The starting design was a nanobody (VHH) modelled against a CoA-binding domain-containing protein from Rhodobacterales, with CDR2 lying against the target's helices and CDR3 reaching across neighboring loops. All structures and outcomes here are computed predictions, untested by experiment.

Target sequence, possibly a single domain of the protein: MLENPSDAEIYDLLATPLRIALVGASLNPARASHSVGNMLAGRGHHVVGVNPGHAGTPLFGQLIVARLEDVPGPVDMVDVFRQSDALPAIVETVITQMPSVKVIWTQLDVVHEEAAARARAAGLMVIQDRCPVIEYRRLF

Starting nanobody: QLQLVESGGGLVQAGGSMRLSCAASGSISGYVMGWHRQAPGKQRELVAAILFDLAYYDDSVKGRFTISRDNTKNTVYLQMNSLKVEDTAVYYCARYGWLPDEADYWGQGTQVTVSS

Predicted starting complex, target first:
Amino acid sequence: MLENPSDAEIYDLLATPLRIALVGASLNPARASHSVGNMLAGRGHHVVGVNPGHAGTPLFGQLIVARLEDVPGPVDMVDVFRQSDALPAIVETVITQMPSVKVIWTQLDVVHEEAAARARAAGLMVIQDRCPVIEYRRLF
Amino acid sequence: QLQLVESGGGLVQAGGSMRLSCAASGSISGYVMGWHRQAPGKQRELVAAILFDLAYYDDSVKGRFTISRDNTKNTVYLQMNSLKVEDTAVYYCARYGWLPDEADYWGQGTQVTVSS
Repeated sequence: MLENPSDAEIYDLLATPLRIALVGASLNPARASHSVGNMLAGRGHHVVGVNPGHAGTPLFGQLIVARLEDVPGPVDMVDVFRQSDALPAIVETVITQMPSVKVIWTQLDVVHEEAAARARAAGLMVIQDRCPVIEYRRLF
Repeated sequence: QLQLVESGGGLVQAGGSMRLSCAASGSISGYVMGWHRQAPGKQRELVAAILFDLAYYDDSVKGRFTISRDNTKNTVYLQMNSLKVEDTAVYYCARYGWLPDEADYWGQGTQVTVSS
């Protein structure tokens, strides 16, 4: 069983507008990150897609950036659509270069307990193996 | 391996309607499901996709086609109304990989022919 926050904590998180960096952004409407990112933007979150191959292209109402550390301004939450073995490097970038980030949220089937423990030890809230679309339907 | 089987295609007159079905051998819950089509001499193009109740439609079919799903039957549907000759194609059902390294799964395709 993953050490995810309570339903009340997830509800409180999603109930306020967030500045989100979405890692694994895609221009392809067949990809889950495309649908989820557009849903989050449609709910009033500020969503910046991260994708090295498409930097400068409009998506989610912002411009895609090449790297996570390139996201302009403060970021509240990092939403991860990458394989689990990418998570340690993402956590390292957040801890060392992105002090505004308070939450790391990994999508369905993305789980890395060592990286999550490291992020929690640094004071971050970590949500793993969850999708905001499901949590909105379940909690709101 | 997950298998997807399309049905419901055939010949229909322009202005008519047709419903395609796609039965999956396993769970489709929590995945993006979709329909592509490929007309002769053209590349396969995305027609519609659905994640939960979030639907996407290509501009050429918006307002005429409706994608839906029944997770209890592991089945995806494409309701096609006001059909045009330009909709003539082989229609493929797909379950898309959630993560970059997950496989996409495709059905065999079903022919839709719209006659004037």

Numbering runs sequentially along each chain, not by an antibody scheme. In CDR2, Leu51, Phe52 and Leu54 covered a mostly nonpolar patch of target Ala32, Ser35, Met39, Val133 and Ile134, while binder Asp53 formed a salt bridge with target Arg137. Binder Val32, Leu46, Tyr56 and Tyr96 gathered around target Pro29 and Ala30. In CDR3, Trp98 and Leu99 lay along the target loop from Gln107 to Val110, and Asp104 paired with target Arg31.

## Trial 1: V32T+A103P

Binder Val32 rested on target Ala30 and Ala32, while binder Ala103 had no lasting contact. With both changed, predicted affinity was lower, and the starting design remained the parent sequence.

Thr32 kept only the contact with target Ala30, and Pro103 made none. Some contacts appeared elsewhere, but binder Trp98 lost its hydrogen bond to the backbone of target Leu108. Proline may have constrained CDR3, though its effect was not isolated.

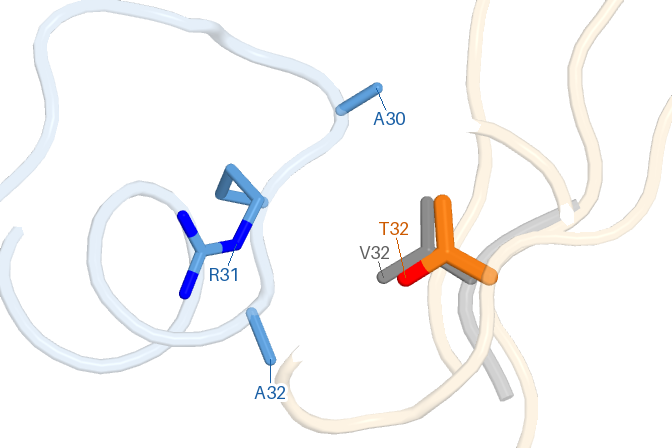
V32T beside target Ala30, Arg31 and Ala32, with the old side chain gray, the new one orange and target residues blue. Throughout, dashed lines are the polar contacts of just the one model drawn; some don't hold up in repeat predictions, and the text doesn't count them.

## Trial 2: V32T+W98L

The same threonine was paired with a change at binder Trp98, which touched target Ala32, Phe81, Gln107 and Leu108. This design was predicted to bind more tightly and became the parent sequence.

Leu98 lay against target Asp109, and Thr32 again met target Ala30. The shorter set of contacts does not explain the gain. Since V32T appeared in both trials, their different outcomes point to the accompanying changes.

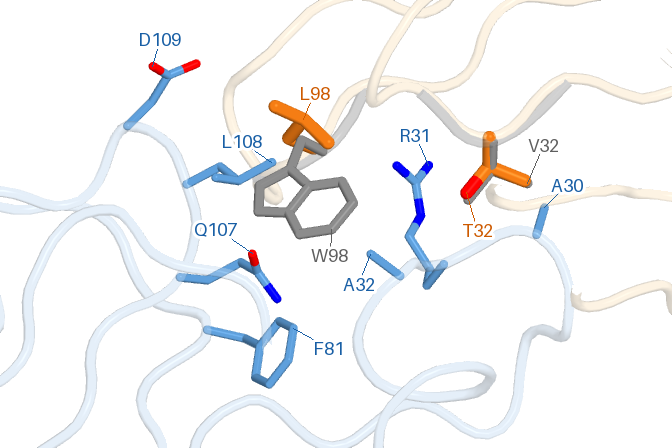
W98L and V32T with target Ala30, Arg31, Ala32, Phe81, Gln107, Leu108 and Asp109.

## Trial 3: Y56V+G97A

Binder Tyr56 leaned on target Pro29, and binder Gly97 grazed target Arg31. The pair was computed to be strongly unfavorable and was dropped.

The nanobody could not be placed reliably, leaving no new contacts to read. Valine may be a poor substitute for an aromatic ring against proline, or CDR3 may need the backbone freedom of glycine.

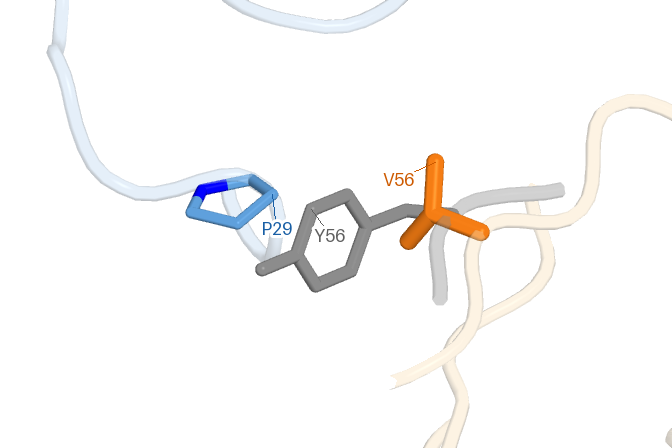
Y56V next to target Pro29.

## Trial 4: A55T+P100S

Binder Ala55 had no steady partner, and binder Pro100 only brushed target Phe81. Together the changes were predicted to boost binding, and both were carried forward.

Thr55 stayed off the target and Ser100 just reached target Arg31. Elsewhere, binder Thr32 gained a hydrogen bond to the backbone of target Ala30, and the backbone of binder Leu99 gained one to target Arg31, although binder Asp104 lost its salt bridge. Removing proline may have let CDR3 settle differently, but Thr55 could also have contributed.

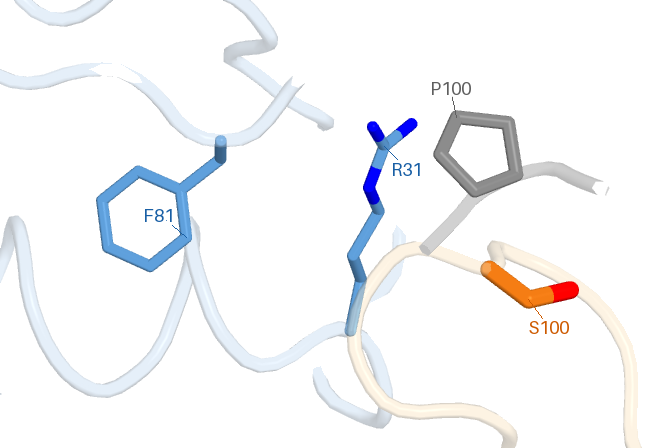
P100S with target Arg31 and Phe81.

## Trial 5: D53F+D101W

In this parent sequence, binder Asp101 hydrogen-bonded to target Ser26, made a backbone hydrogen bond with target Asn28 and formed a salt bridge with target Arg31. Binder Asp53 paired with target Arg137. Predicted affinity was far lower with the two aromatics, and neither was kept.

No dependable binding pose emerged. Bulky, uncharged rings cannot replace salt bridges to arginine, which probably accounted for some of the loss.

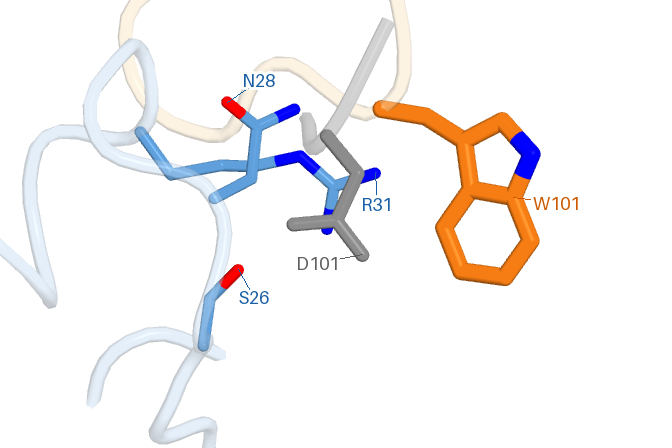
D101W with target Ser26, Asn28 and Arg31.

## Trial 6: S29A+D53E

Binder Ser29 made no stable contact, while binder Asp53 held its salt bridge to target Arg137. Predicted binding was essentially unchanged, and the parent sequence stayed.

Glu53 preserved the bridge, and Ala29 found no partner. This site apparently had room for an acid one carbon longer.

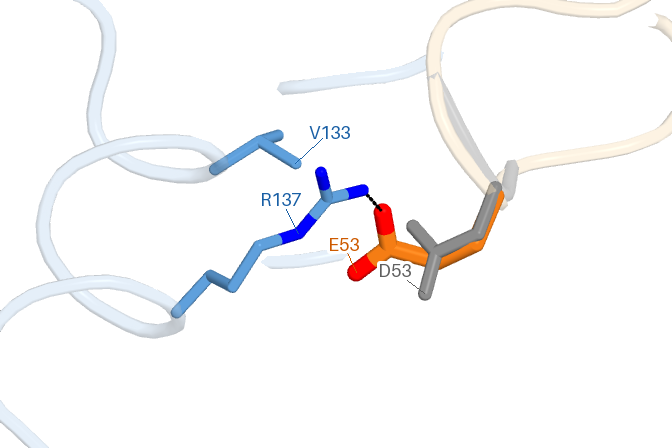
D53E near target Val133 and Arg137.

## Trial 7: F52M+L54Y

Binder Phe52 covered target Cys131, Val133 and Ile134, and binder Leu54 touched target Ser35, Met39 and Val133. The variant was predicted to bind much more weakly and was discarded.

Met52 lost target Cys131 while reaching Arg137, and Tyr54 lost target Ser35. Both still lay on the patch, so shape probably mattered as well as nonpolar character. A flexible chain had replaced a flat ring, and a larger ring had replaced leucine; either could have spoiled the fit.

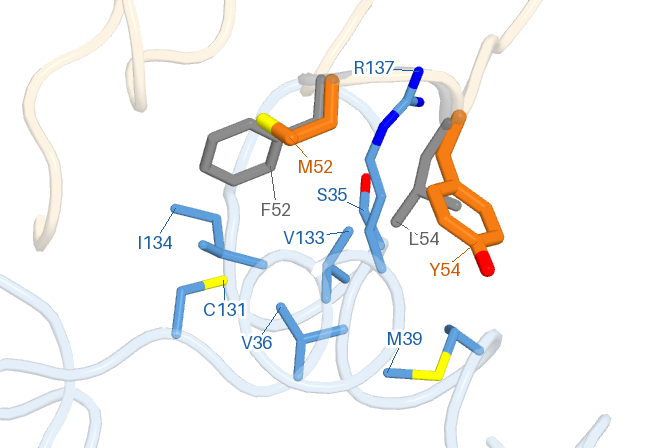
F52M and L54Y with target Ser35, Met39, Cys131, Val133, Ile134 and Arg137.

## Trial 8: G30L+Y57D

Binder Gly30 made only glancing contact with target Leu108, and binder Tyr57 had no steady contact. The combination was computed to be favorable and entered the parent sequence.

Leu30 now packed against target Leu108, while Asp57 stayed clear of the target. Binder Leu51 also regained target Ser35, and binder Leu99 reached target Gln107. Burying one leucine against another is a plausible source of the gain, though an indirect effect of Asp57 cannot be excluded.

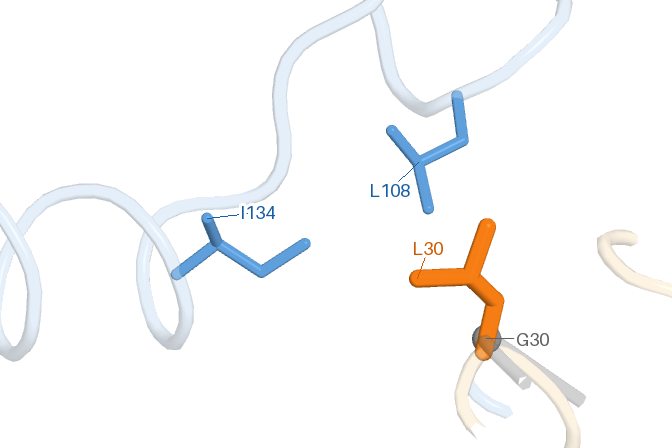
G30L with target Leu108 and Ile134.

## Trial 9: L54Q+D101G

Binder Leu54 sat on target Ser35 and Met39, and binder Asp101 linked target Ser26, Asn28 and Arg31. These changes were predicted to diminish binding sharply and were not retained.

Gln54 touched the same two residues, but Gly101 merely skimmed the target loop, and binder Thr32 lost its hydrogen bond to target Ala30. The missing polar network was a likely cause, perhaps compounded by placing a polar amide against methionine.

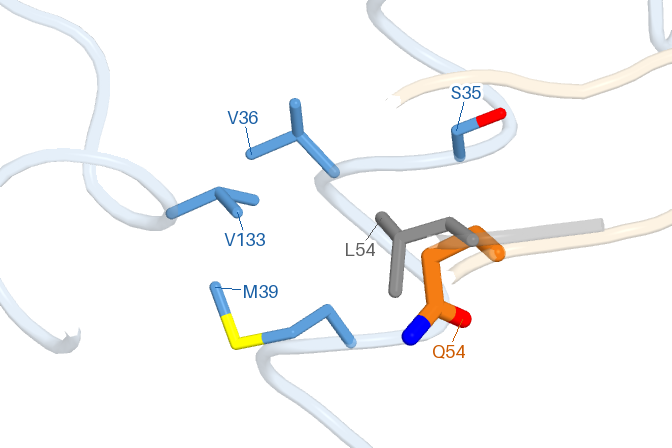
L54Q with target Ser35, Val36, Met39 and Val133.

## Trial 10: L98R+E102T

Binder Leu98 lay against target Leu108 and Asp109, while binder Glu102 had no persistent contact. Predicted affinity was about the same, so the parent sequence stood.

Arg98 kept both contacts and added a salt bridge to target Asp109. Thr102 made no contact, and binder Leu99 lost target Gln107. The new charge pair may have done little more than repay the cost of shedding water.

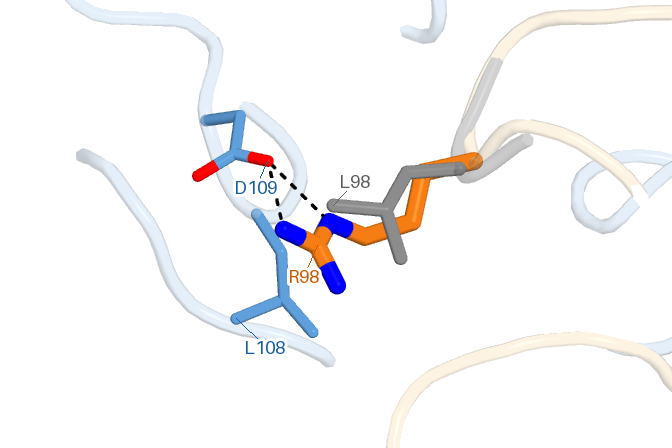
L98R beside target Leu108 and Asp109.

## Trial 11: S100A+D101N

Binder Ser100 lightly touched target Arg31, the salt-bridge partner of binder Asp101. The resulting design was predicted to bind more weakly and was set aside.

Asn101 kept the backbone bond with target Asn28 and hydrogen-bonded to target Arg31, but lost the salt bridge and the bond to target Ser26. Ala100 added a backbone hydrogen bond to the same arginine. Neutral bonds seemingly could not stand in for the carboxylate.

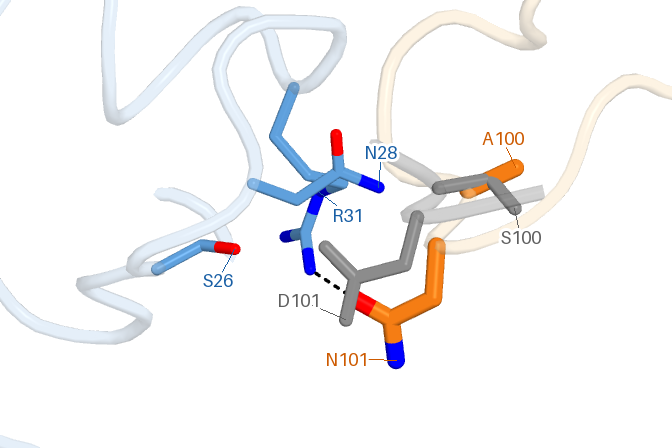
D101N and S100A with target Ser26, Asn28 and Arg31.

## Trial 12: L54S+D101L

A small polar residue replaced binder Leu54 on target Ser35 and Met39, and a nonpolar one replaced binder Asp101 beside target Ser26, Asn28 and Arg31. The exchange was computed to be highly unfavorable, leaving the parent sequence in place.

The complex was too uncertain for contacts to be assigned. Each change ran against the chemistry of its site, so both may have hurt.

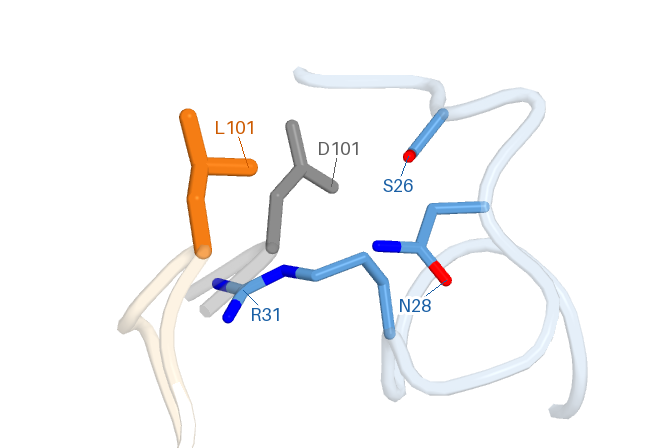
D101L with target Ser26, Asn28 and Arg31.

## Trial 13: S29A+L98R

Two earlier changes were combined, at binder Ser29, which had no steady partner, and binder Leu98, which touched target Leu108 and Asp109. The pair was computed to be roughly neutral and was not adopted.

Ala29 remained uninvolved. Arg98 again bridged to target Asp109 while binder Leu99 lost target Gln107, supporting the inference that this salt bridge brought little net benefit.

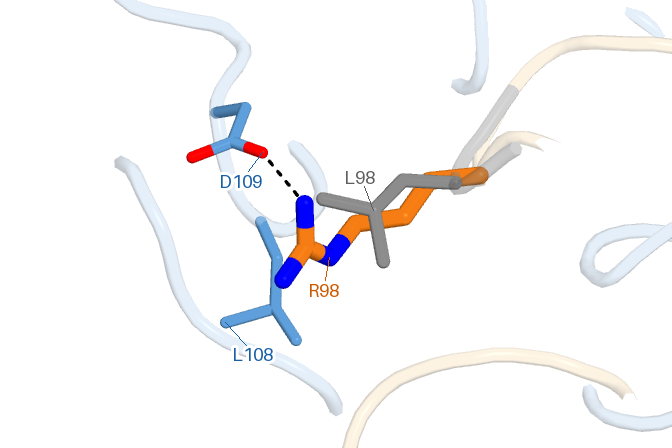
L98R with target Leu108 and Asp109.

## Trial 14: D53E+L98N

By now binder Asp53 only grazed target Val133, while binder Leu98 still rested on target Leu108 and Asp109. Predicted affinity hardly moved, and the parent sequence was kept.

Glu53 restored the salt bridge to target Arg137, whereas Asn98 made only faint contacts with target Ala32, Phe81, Leu108 and Asp109. Either both positions were tolerant, or a gain at one offset a loss at the other.

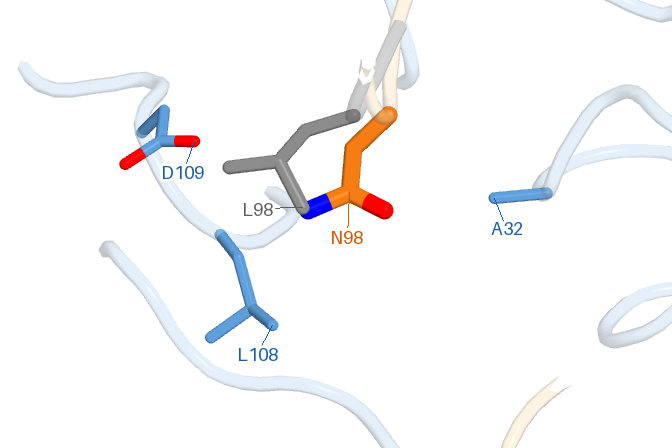
L98N with target Ala32, Leu108 and Asp109.

## Trial 15: S100M+D101E

Binder Ser100 brushed target Arg31, and binder Asp101 bonded to target Ser26, Asn28 and Arg31. Lengthening both side chains was predicted to diminish binding, so neither change went forward.

Glu101 retained all three polar interactions, and Met100 scarcely touched the arginine. Binder Leu99 lost target Gln107, but that had also happened in neutral trials, so the contacts do not explain the result. The longer acid may have been strained, or methionine may have suited the loop poorly.

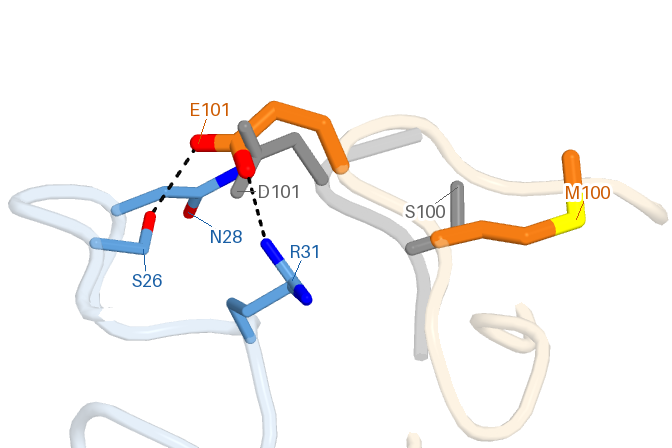
D101E and S100M with target Ser26, Asn28 and Arg31.

## Trial 16: L54K+L98I

Binder Leu54 contacted target Ser35 and Met39, and binder Leu98 contacted target Leu108 and Asp109. With these replaced, predicted affinity was far lower, and the variant was dropped.

No reliable placement was found. Position 98 had accepted arginine and asparagine in other pairs, so a charged lysine on the mostly nonpolar patch is the likelier cause, although isoleucine's branching near the backbone could also have mattered.

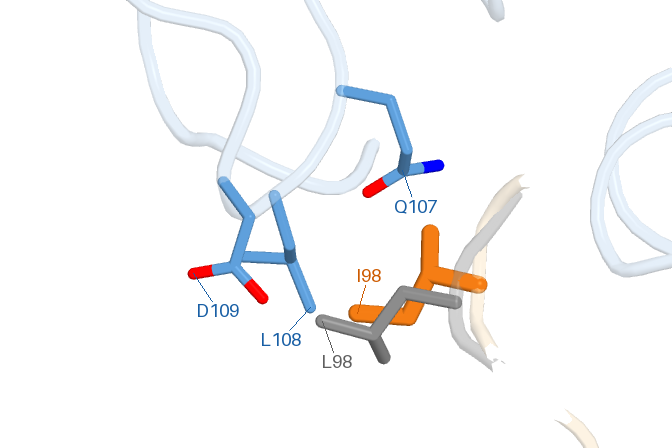
L98I with target Gln107, Leu108 and Asp109.

## The final design

The best design came from trial 8 and carried G30L+V32T+A55T+Y57D+W98L+P100S. It was predicted to bind much more tightly than the start, with a confidently modelled interface.

Final sequence: QLQLVESGGGLVQAGGSMRLSCAASGSISLYTMGWHRQAPGKQRELVAAILFDLTYDDDSVKGRFTISRDNTKNTVYLQMNSLKVEDTAVYYCARYGLLSDEADYWGQGTQVTVSS

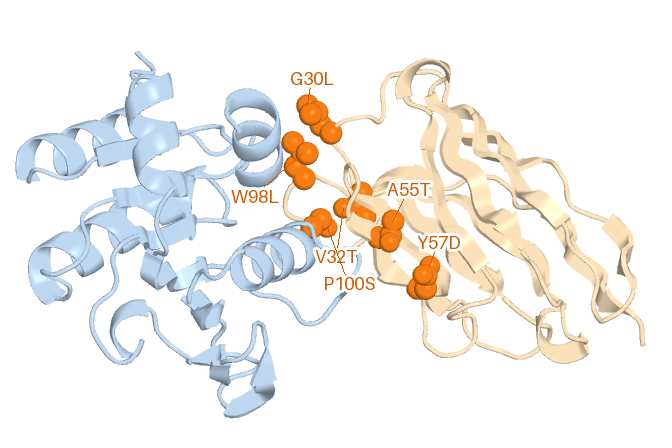
The final complex, with the target pale blue, the binder pale orange and side chains that differ from the start as orange spheres.

## What the target wants

The predictions favor nonpolar packing alongside a compact polar anchor. Binder Leu51, Phe52 and Leu54 covered the target's helical patch, and binder Leu30, Leu98 and Leu99 lined the target loop from Gln107 to Val110. Around target Pro29 and Ala30, binder Tyr56 and Tyr96 supplied aromatic packing and Thr32 a hydrogen bond. The apparent anchor was binder Asp101, a short acid engaging target Ser26, Asn28 and Arg31.

Because changes came in pairs, individual roles remain inferences. Still, every variant that replaced binder Leu54 or Asp101 had lower predicted affinity, and the pairs that altered binder Phe52, Tyr56 or Gly97, or put proline at 103, also fared poorly. Binder positions 29, 53 and 98 allowed some variation, but added salt bridges to target Asp109 or Arg137 brought no evident gain. The predictions therefore favor keeping phenylalanine at binder position 52, leucine at 54 and aspartate at 101, while avoiding polar, charged or bulkier residues at 54 and neutral or longer ones at 101.